The starting design is an 86-residue minibinder modeled against a monooxygenase from Mycobacteriaceae. All structures and binding outcomes here are computed predictions, not measurements.

Target: MSEPIVFINVFELAADKVDAFLAGWRKRAEFMAAQPGFVSFRIHRAVVPGARFQLVNVATWESIEALTTATGDDRFQAMIRDAAAEFDAIAYPAVYEVALEV

Starting design: SEEDEEYLLAAIEKVLKMDVEDAREYLQRLIKESKDRRRALIALSLYLFILFFAGRSPEQVRRSAGRYFEAIREYLRRQRRRRGGQ

This is the structural model for those sequences.
């Protein structure tokens, strides 16, 4: 069944690594934006350097199938392996449903 | 539901016995074969965690994914004790 999903990835990394991480993120984001079923993403950076989680990405995809196909692409997987090795960032990805809306 | 919790627990126990590449493939297949959206979302959640941690060295991925899945397993077992320990 085709129903939109929200994918949120929260990143723990040193504040002084954020600019470099974002520079590499642009390439990965451009790849994902070209994939079938991509809807949107917005990566948010912490306002203060003391925050434990320096980056939060919120992405919307048209379906489970679209997200699974895009993230299963060997090119994307190679990109995230390279980034993880370089920045020592810890990712906390999850899929979310609306629990409350006003 | 308890059925969804049993599904999640069984998937975790299988994944903990696999290397990272096999676990990723197993979870992709599990997503594709799921009979309903809830189970597909559960499998997808485990898959995404392995995928984004899999960008680290094999040793780091095995350690991090193992800790995450073990934490979920421990949480589920505590919930069962609460219900069963009436």
């Amino acid at each position: 069944m085709s129903e939109p999903i929200v994918f949120i990835n929260v990143f723990e990394l040193a504040a002084d690594k954020v600019d470099a991480f974002l520079a590499g993120w642009r390439k990965r984001a451009e790849f994902m934006a070209a994939q079938p079923g991509f809807v949107s993403f917005r990566i948010h950076r912490a306002v203060v350097p003391g925050a434990r989680f320096q980056l939060v990405n919120v992405a919307t995809w048209e379906s489970i199938e679209a997200l699974t196909t895009a993230t299963g692409d060997d090119r994307f997987q190679a990109m995230i392996r390279d980034a993880a090795a370089e920045f020592d960032a810890i990712a906390y990805p999850a899929v979310y449903e609306v629990a409350l809306e006003v | 539901s308890e059925e969804d919790e049993e599904y999640l627990l069984a998937a975790i126990e299988k994944v903990l016995k696999m290397d990272v590449e096999d676990a990723r493939e197993y979870l992709q297949r599990l997503i594709k074969e799921s009979k309903d959206r809830r189970r597909a979302l559960i499998a997808l959640s485990l898959y995404l965690f392995i995928l984004f941690f899999a960008g680290r060295s094999p040793e780091q991925v095995r350690r991090s994914a193992g800790r995450y899945f073990e934490a979920i397993r421990e949480y589920l077992r505590r919930q069962r004790r609460r219900r069963g320990g009436q």

The binder lays its third helix across the target's strands and helices. Leu41, Leu44, Leu48 and Phe52 cover a hydrophobic patch that includes target Phe7, Ile64, Pro93 and Val95. Around it, Arg37, Arg38 and Arg56 form salt bridges with target Glu3, Glu97 and Asp88, respectively.

Each step changes the best design so far, called the parent. Residues belong to the binder unless marked as the target's.

## Step 1: positions 49 and 64

Changing phenylalanine 49 to glutamine and serine 64 to tyrosine is predicted to make the binder superior to the parent. Phe49 only grazes target Pro93, whereas glutamine hydrogen-bonds to its backbone. On helix 4, tyrosine reaches target Ile90, where serine makes no lasting contact. Either could explain the gain, and both carry forward.

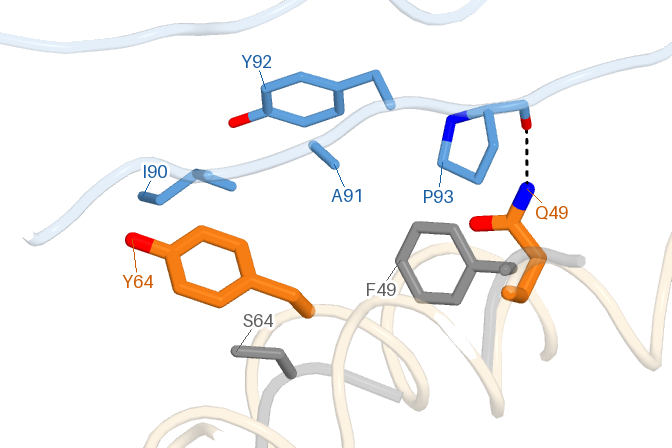
Gln49 and Tyr64 near target Ile90 and Pro93, with old side chains gray, new ones orange and target residues blue. Only one of the repeated predictions is pictured each time, with dashes for its possible hydrogen bonds; the text follows the consensus of the predictions, so the two can differ.

## Step 2: positions 11 and 56

Alanine 11 to isoleucine with arginine 56 to lysine is probably neutral for predicted binding. Position 11 stays off the interface. In the loop after helix 3, lysine keeps the salt bridge to target Asp88 but loses the hydrogen bond to target Ala89's backbone, apparently at little cost. The parent stays.

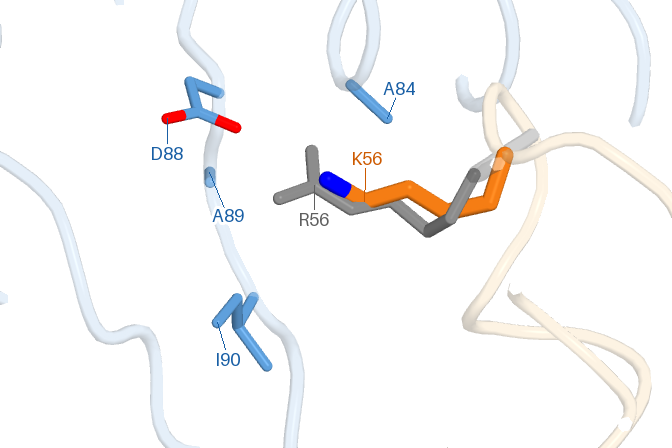
Arginine 56 to lysine beside target Asp88 and Ala89.

## Step 3: positions 37 and 38

Relative to the parent, arginine 37 to methionine with arginine 38 to threonine weakens the modeled association. The salt bridges to target Glu3 and Glu97 disappear, along with backbone hydrogen bonds to target Glu3 and Pro4. This acidic edge likely prefers long, positive side chains. Both changes are dropped.

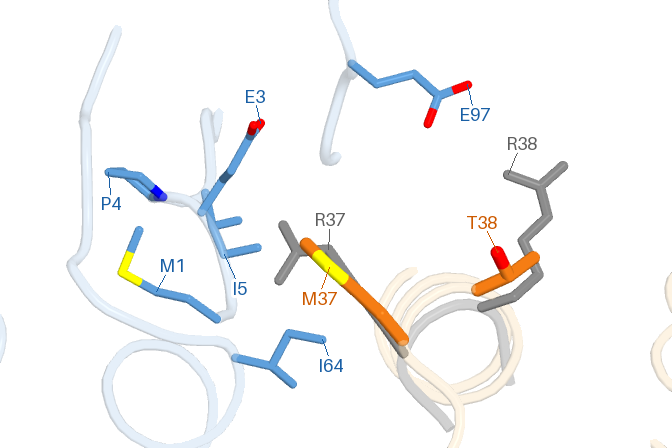
Met37 and Thr38 replacing arginines near target Glu3, Pro4 and Glu97.

## Step 4: positions 28 and 40

With glutamine 28 to glutamate and alanine 40 to isoleucine, predicted binding strength seems lower than the parent's. Position 28 loses a faint contact with target Gly72. Ile40 keeps target Ile64 but loses target Met1, and Arg37 gives up a backbone hydrogen bond. Extra bulk may unsettle this corner, though the new charge could also matter. Neither is kept.

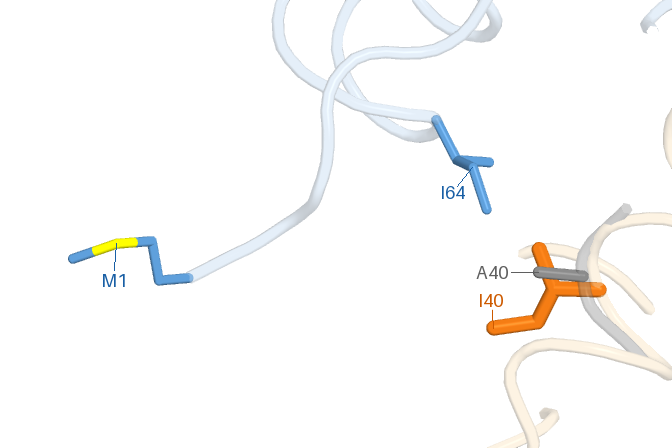
Alanine 40 to isoleucine beside target Met1 and Ile64.

## Step 5: positions 52 and 56

Carrying phenylalanine 52 to tryptophan and arginine 56 to leucine, the binder forms a predicted interaction that roughly matches the parent's. Tryptophan fits against the same target residues, including Phe7, Phe76 and Ile80. Leucine gives up the salt bridge to target Asp88, suggesting that it is dispensable, unless the two changes offset each other. The parent stays.

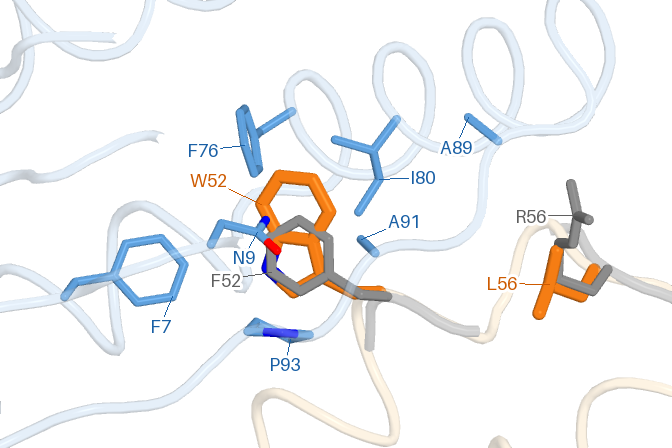
Trp52 and Leu56 with target Phe7, Phe76, Ile80 and Ala89.

## Step 6: position 47

The tyrosine 47 to lysine variant is expected to associate less readily than the parent and is dropped. Tyrosine brushes target Thr68, Thr71, Gly72 and Gln77, while lysine brushes only the first. Leu44 also slips off target Val95. A broad side chain may cover this helical surface better, although such light contacts are thin evidence.

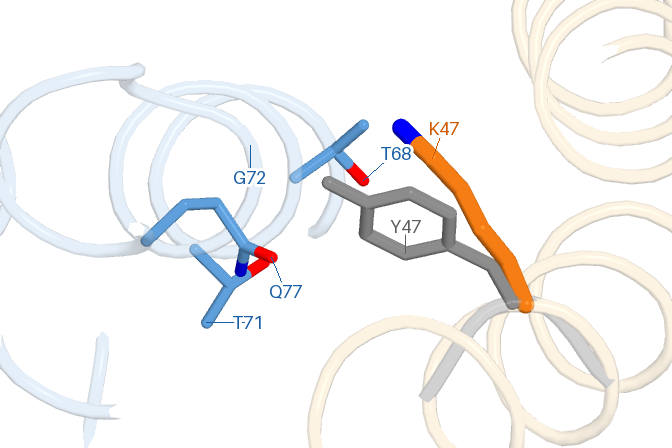
Tyrosine 47 to lysine near target Thr68, Thr71, Gly72 and Gln77.

## Step 7: position 51

Leucine 51 to isoleucine improves on the parent in predicted binding and is kept. The residue stays against target Thr71, leaves target Ile80, and hydrogen-bonds through its backbone to target Gln77. Leu44 regains contact with target Ile64. Branching nearer the backbone may let helix 3 settle more snugly.

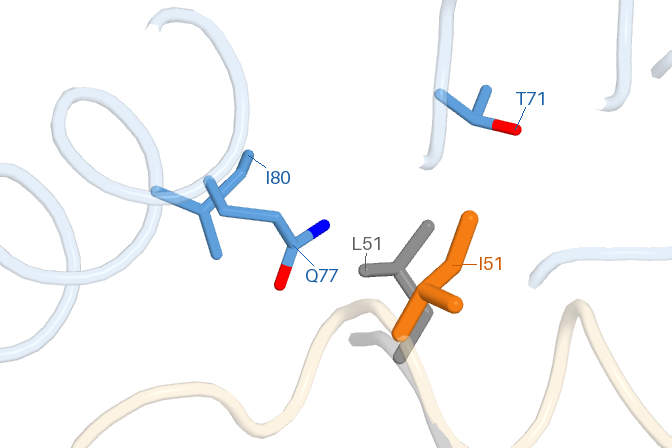
Leucine 51 to isoleucine among target Thr71, Gln77 and Ile80.

## Step 8: positions 54 and 56

Alanine 54 to leucine with arginine 56 to lysine probably gives a better binder in the model, and both carry forward. Ala54 touches target Ile80 and Arg81, while the longer leucine lies against target Gln77 and Arg81. Lys56 trades the salt bridge for an additional backbone hydrogen bond, to target Phe87. Lysine's neutral showing in step 2 hints that leucine matters more, but neither is tested alone.

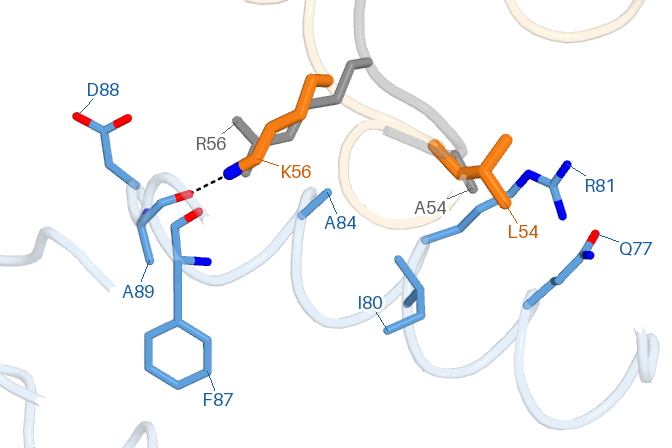
Leu54 and Lys56 along target Gln77, Arg81, Phe87 and Ala89.

## Step 9: positions 39 and 69

Arginine 39 to lysine with phenylalanine 69 to leucine greatly weakens the predicted association, so the parent stays. Neither position has a lasting target contact before or after, so direct contacts cannot explain this. Elsewhere, Glu21 loses its salt bridge to target Arg81 and Ser45 its hydrogen bond to target Val95, perhaps because the binder's own packing shifts.

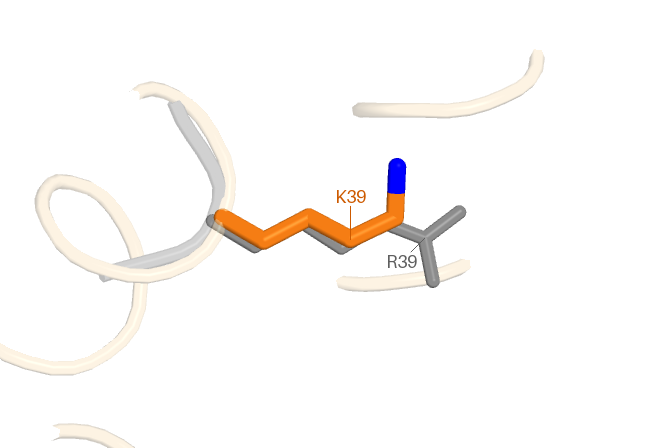
Arginine 39 to lysine, with no target residue close enough to draw.

## Step 10: positions 37 and 48

With arginine 37 to glutamine and leucine 48 to tyrosine, predicted binding falls far below the parent's, and both are dropped. The model finds no reliable placement for the binder, so the new contacts are unknown. Glutamine cannot form a salt bridge with target Glu3, and tyrosine may be too large and polar for leucine's niche among target Phe7, Thr71 and Pro93.

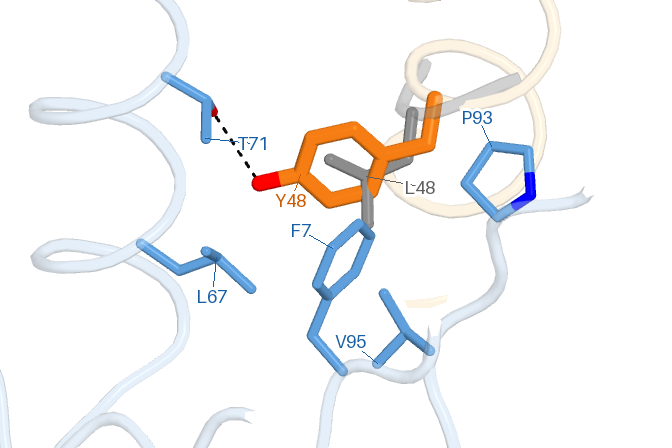
Leucine 48 to tyrosine with target Phe7, Thr71 and Pro93.

## Step 11: positions 44 and 45

Carrying leucine 44 to isoleucine and serine 45 to valine, the binder forms a weaker modeled interaction than the parent. Both positions lose target Val95: Ile44 touches target Ile64 and Thr68 instead, and valine lacks serine's hydrogen-bonding hydroxyl. Arg37's salt bridge also breaks. Losing hold of this strand plausibly matters, and neither change is kept.

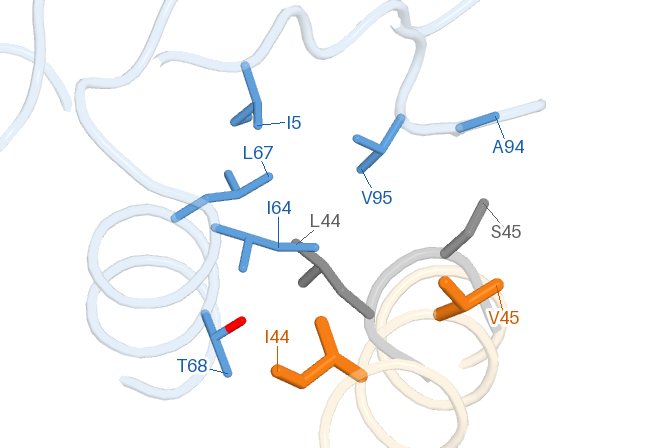
Ile44 and Val45 near target Ile64, Thr68 and Val95.

## Step 12: positions 45, 47 and 53

The variant with serine 45 to asparagine, tyrosine 47 to arginine and phenylalanine 53 to methionine is expected to associate more readily than the parent. Asparagine preserves the backbone hydrogen bond to target Val95 and adds contact with target Ala94. Arginine, unlike lysine earlier, skims the same four residues as tyrosine, while Met53 loosens contact with target Ile90. Gln49 regains its hydrogen bond, lost in step 8. Credit cannot be divided, and all three carry forward.

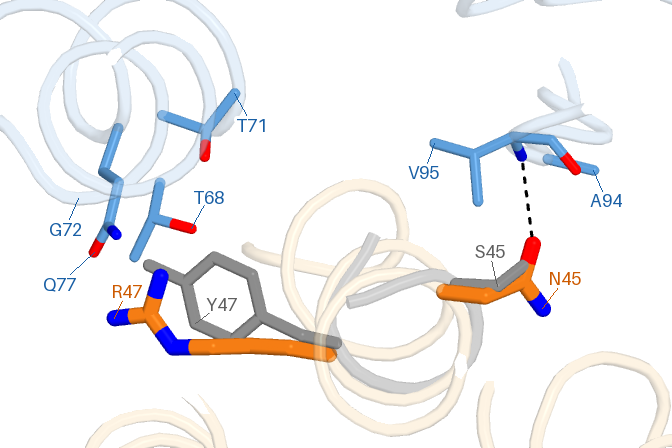
Asn45 and Arg47 with target Thr68, Gln77, Ala94 and Val95.

## Step 13: positions 45 and 64

Asparagine 45 to leucine with tyrosine 64 to methionine is predicted to leave the binder far inferior to the parent. Leucine keeps target Ala94 but cannot hydrogen-bond to target Val95, echoing step 11. Methionine keeps target Ile90 but loses target Tyr92, and Arg38's salt bridge breaks. The polar group and the ring may both matter. The parent stays.

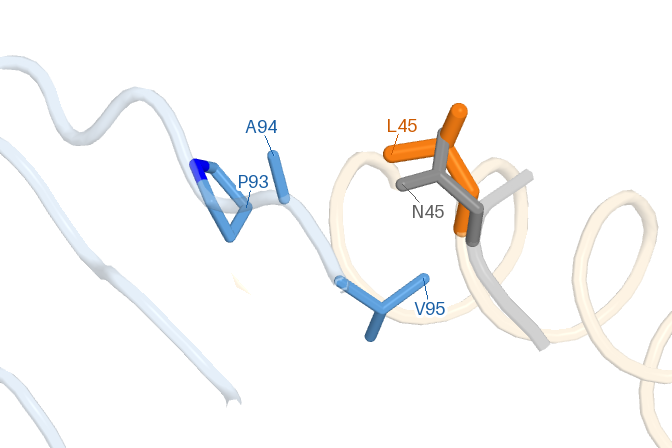
Asparagine 45 to leucine beside target Pro93, Ala94 and Val95.

## Step 14: positions 82 and 84

Arginine 82 to alanine with glycine 84 to alanine is probably neutral in the model and is not adopted. Both sit at the end of helix 4, without lasting target contacts before or after.

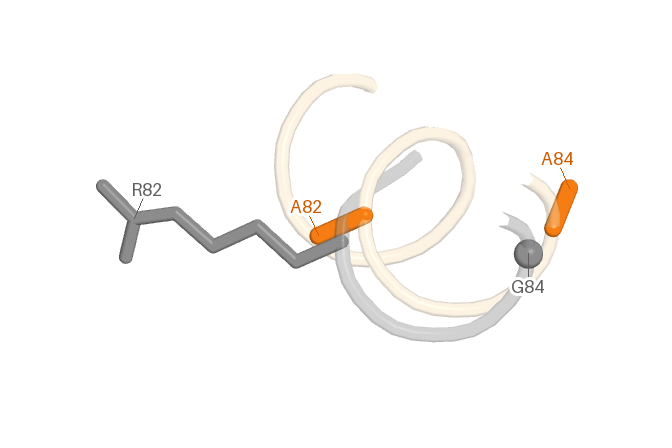
Binder Ala82 and Ala84, with no target residue close enough to draw.

## Step 15: position 67

Arginine 67 to glutamate leaves the predicted association about the same, so the parent stays. Neither side chain engages the target from this helix 4 position, which may be why reversing the charge is tolerated.

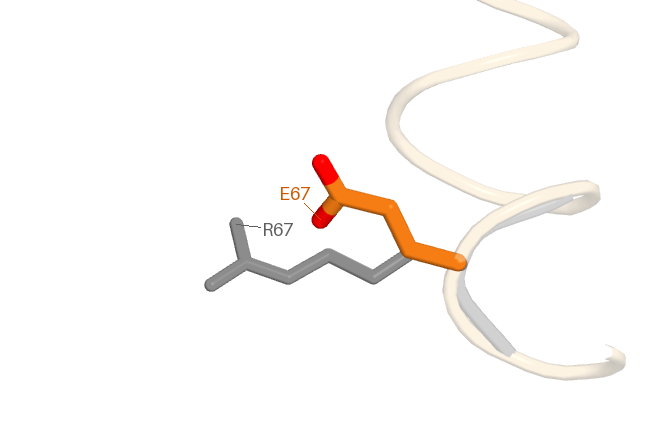
Arginine 67 to glutamate, with no target residue close enough to draw.

## Step 16: positions 28, 47 and 69

With glutamine 28 to arginine, arginine 47 to tyrosine and phenylalanine 69 to leucine, predicted binding is far weaker than the parent's. Arg28 gains a backbone hydrogen bond to target Gly72 and position 47 keeps its light contacts, but Leu44, Gln49 and Ile51 each lose an interaction. Leu69, still off the interface, is shared with step 9, suggesting without proof that Phe69 supports the fold. All three are dropped.

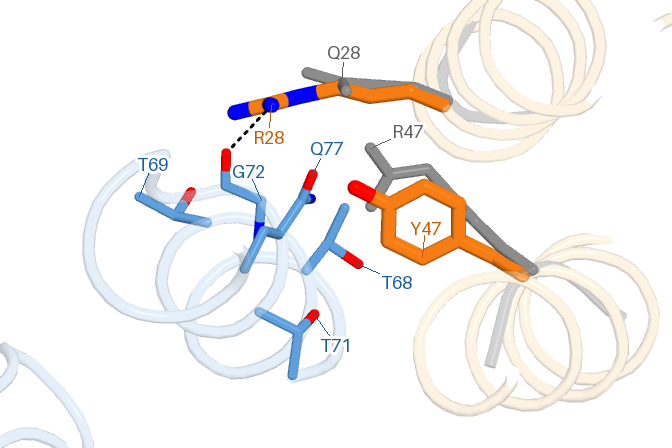
Binder Tyr47 and Arg28 near target Thr68, Thr71 and Gly72.

## Step 17: positions 38, 49 and 52

Carrying arginine 38 to lysine, glutamine 49 to leucine and phenylalanine 52 to leucine, the binder forms a weaker predicted interaction than the parent. Lys38 loses the salt bridge to target Glu97, Leu49 touches target Pro93 without hydrogen-bonding, and Leu52 no longer reaches target Phe7 or Phe76. Any of these could contribute, and none is kept.

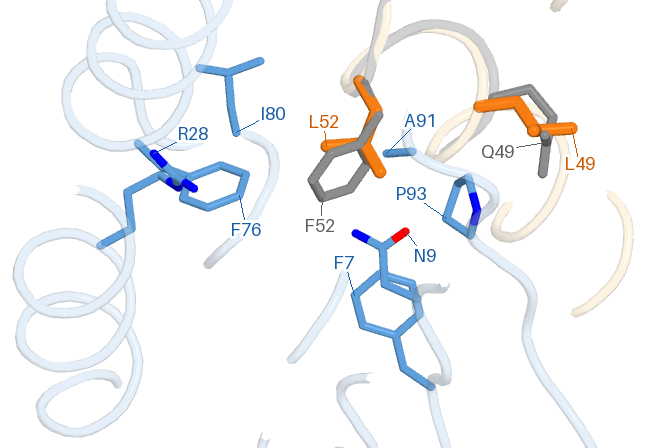
Leu49 and Leu52 near target Phe7, Phe76 and Pro93.

## What this target wants

The best design comes from step 12, combining Asn45, Arg47, Gln49, Ile51, Met53, Leu54, Lys56 and Tyr64. It is predicted to bind far better than the start, with a confidently modeled interface.

Final design: SEEDEEYLLAAIEKVLKMDVEDAREYLQRLIKESKDRRRALIALNLRLQIIFMLGKSPEQVRRYAGRYFEAIREYLRRQRRRRGGQ

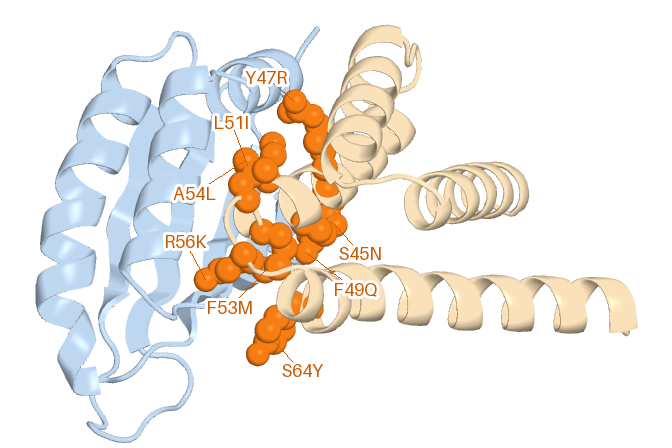
The final complex, target pale blue and binder pale orange, with side chains that differ from the start as orange spheres.

The predictions favor a hydrophobic center on helix 3: leucines at 41, 44 and 48, isoleucine at 51, and an aromatic ring at 52 reaching target Phe7 and Phe76. Beside it, they favor polar side chains at 45 and 49 that hydrogen-bond to the backbone of target Val95 and Pro93. At the margins, they favor arginines at 37 and 38 facing target Glu3 and Glu97, leucine at 54, and tyrosine at 64 against target Ile90 and Tyr92. Position 56 appears more forgiving.

They disfavor lysine at 47 and, on the weaker evidence of combined changes, extra bulk at 40 or 48, hydrophobic replacements at 45 or 49, loss of the paired arginines, and leucine in place of Phe69.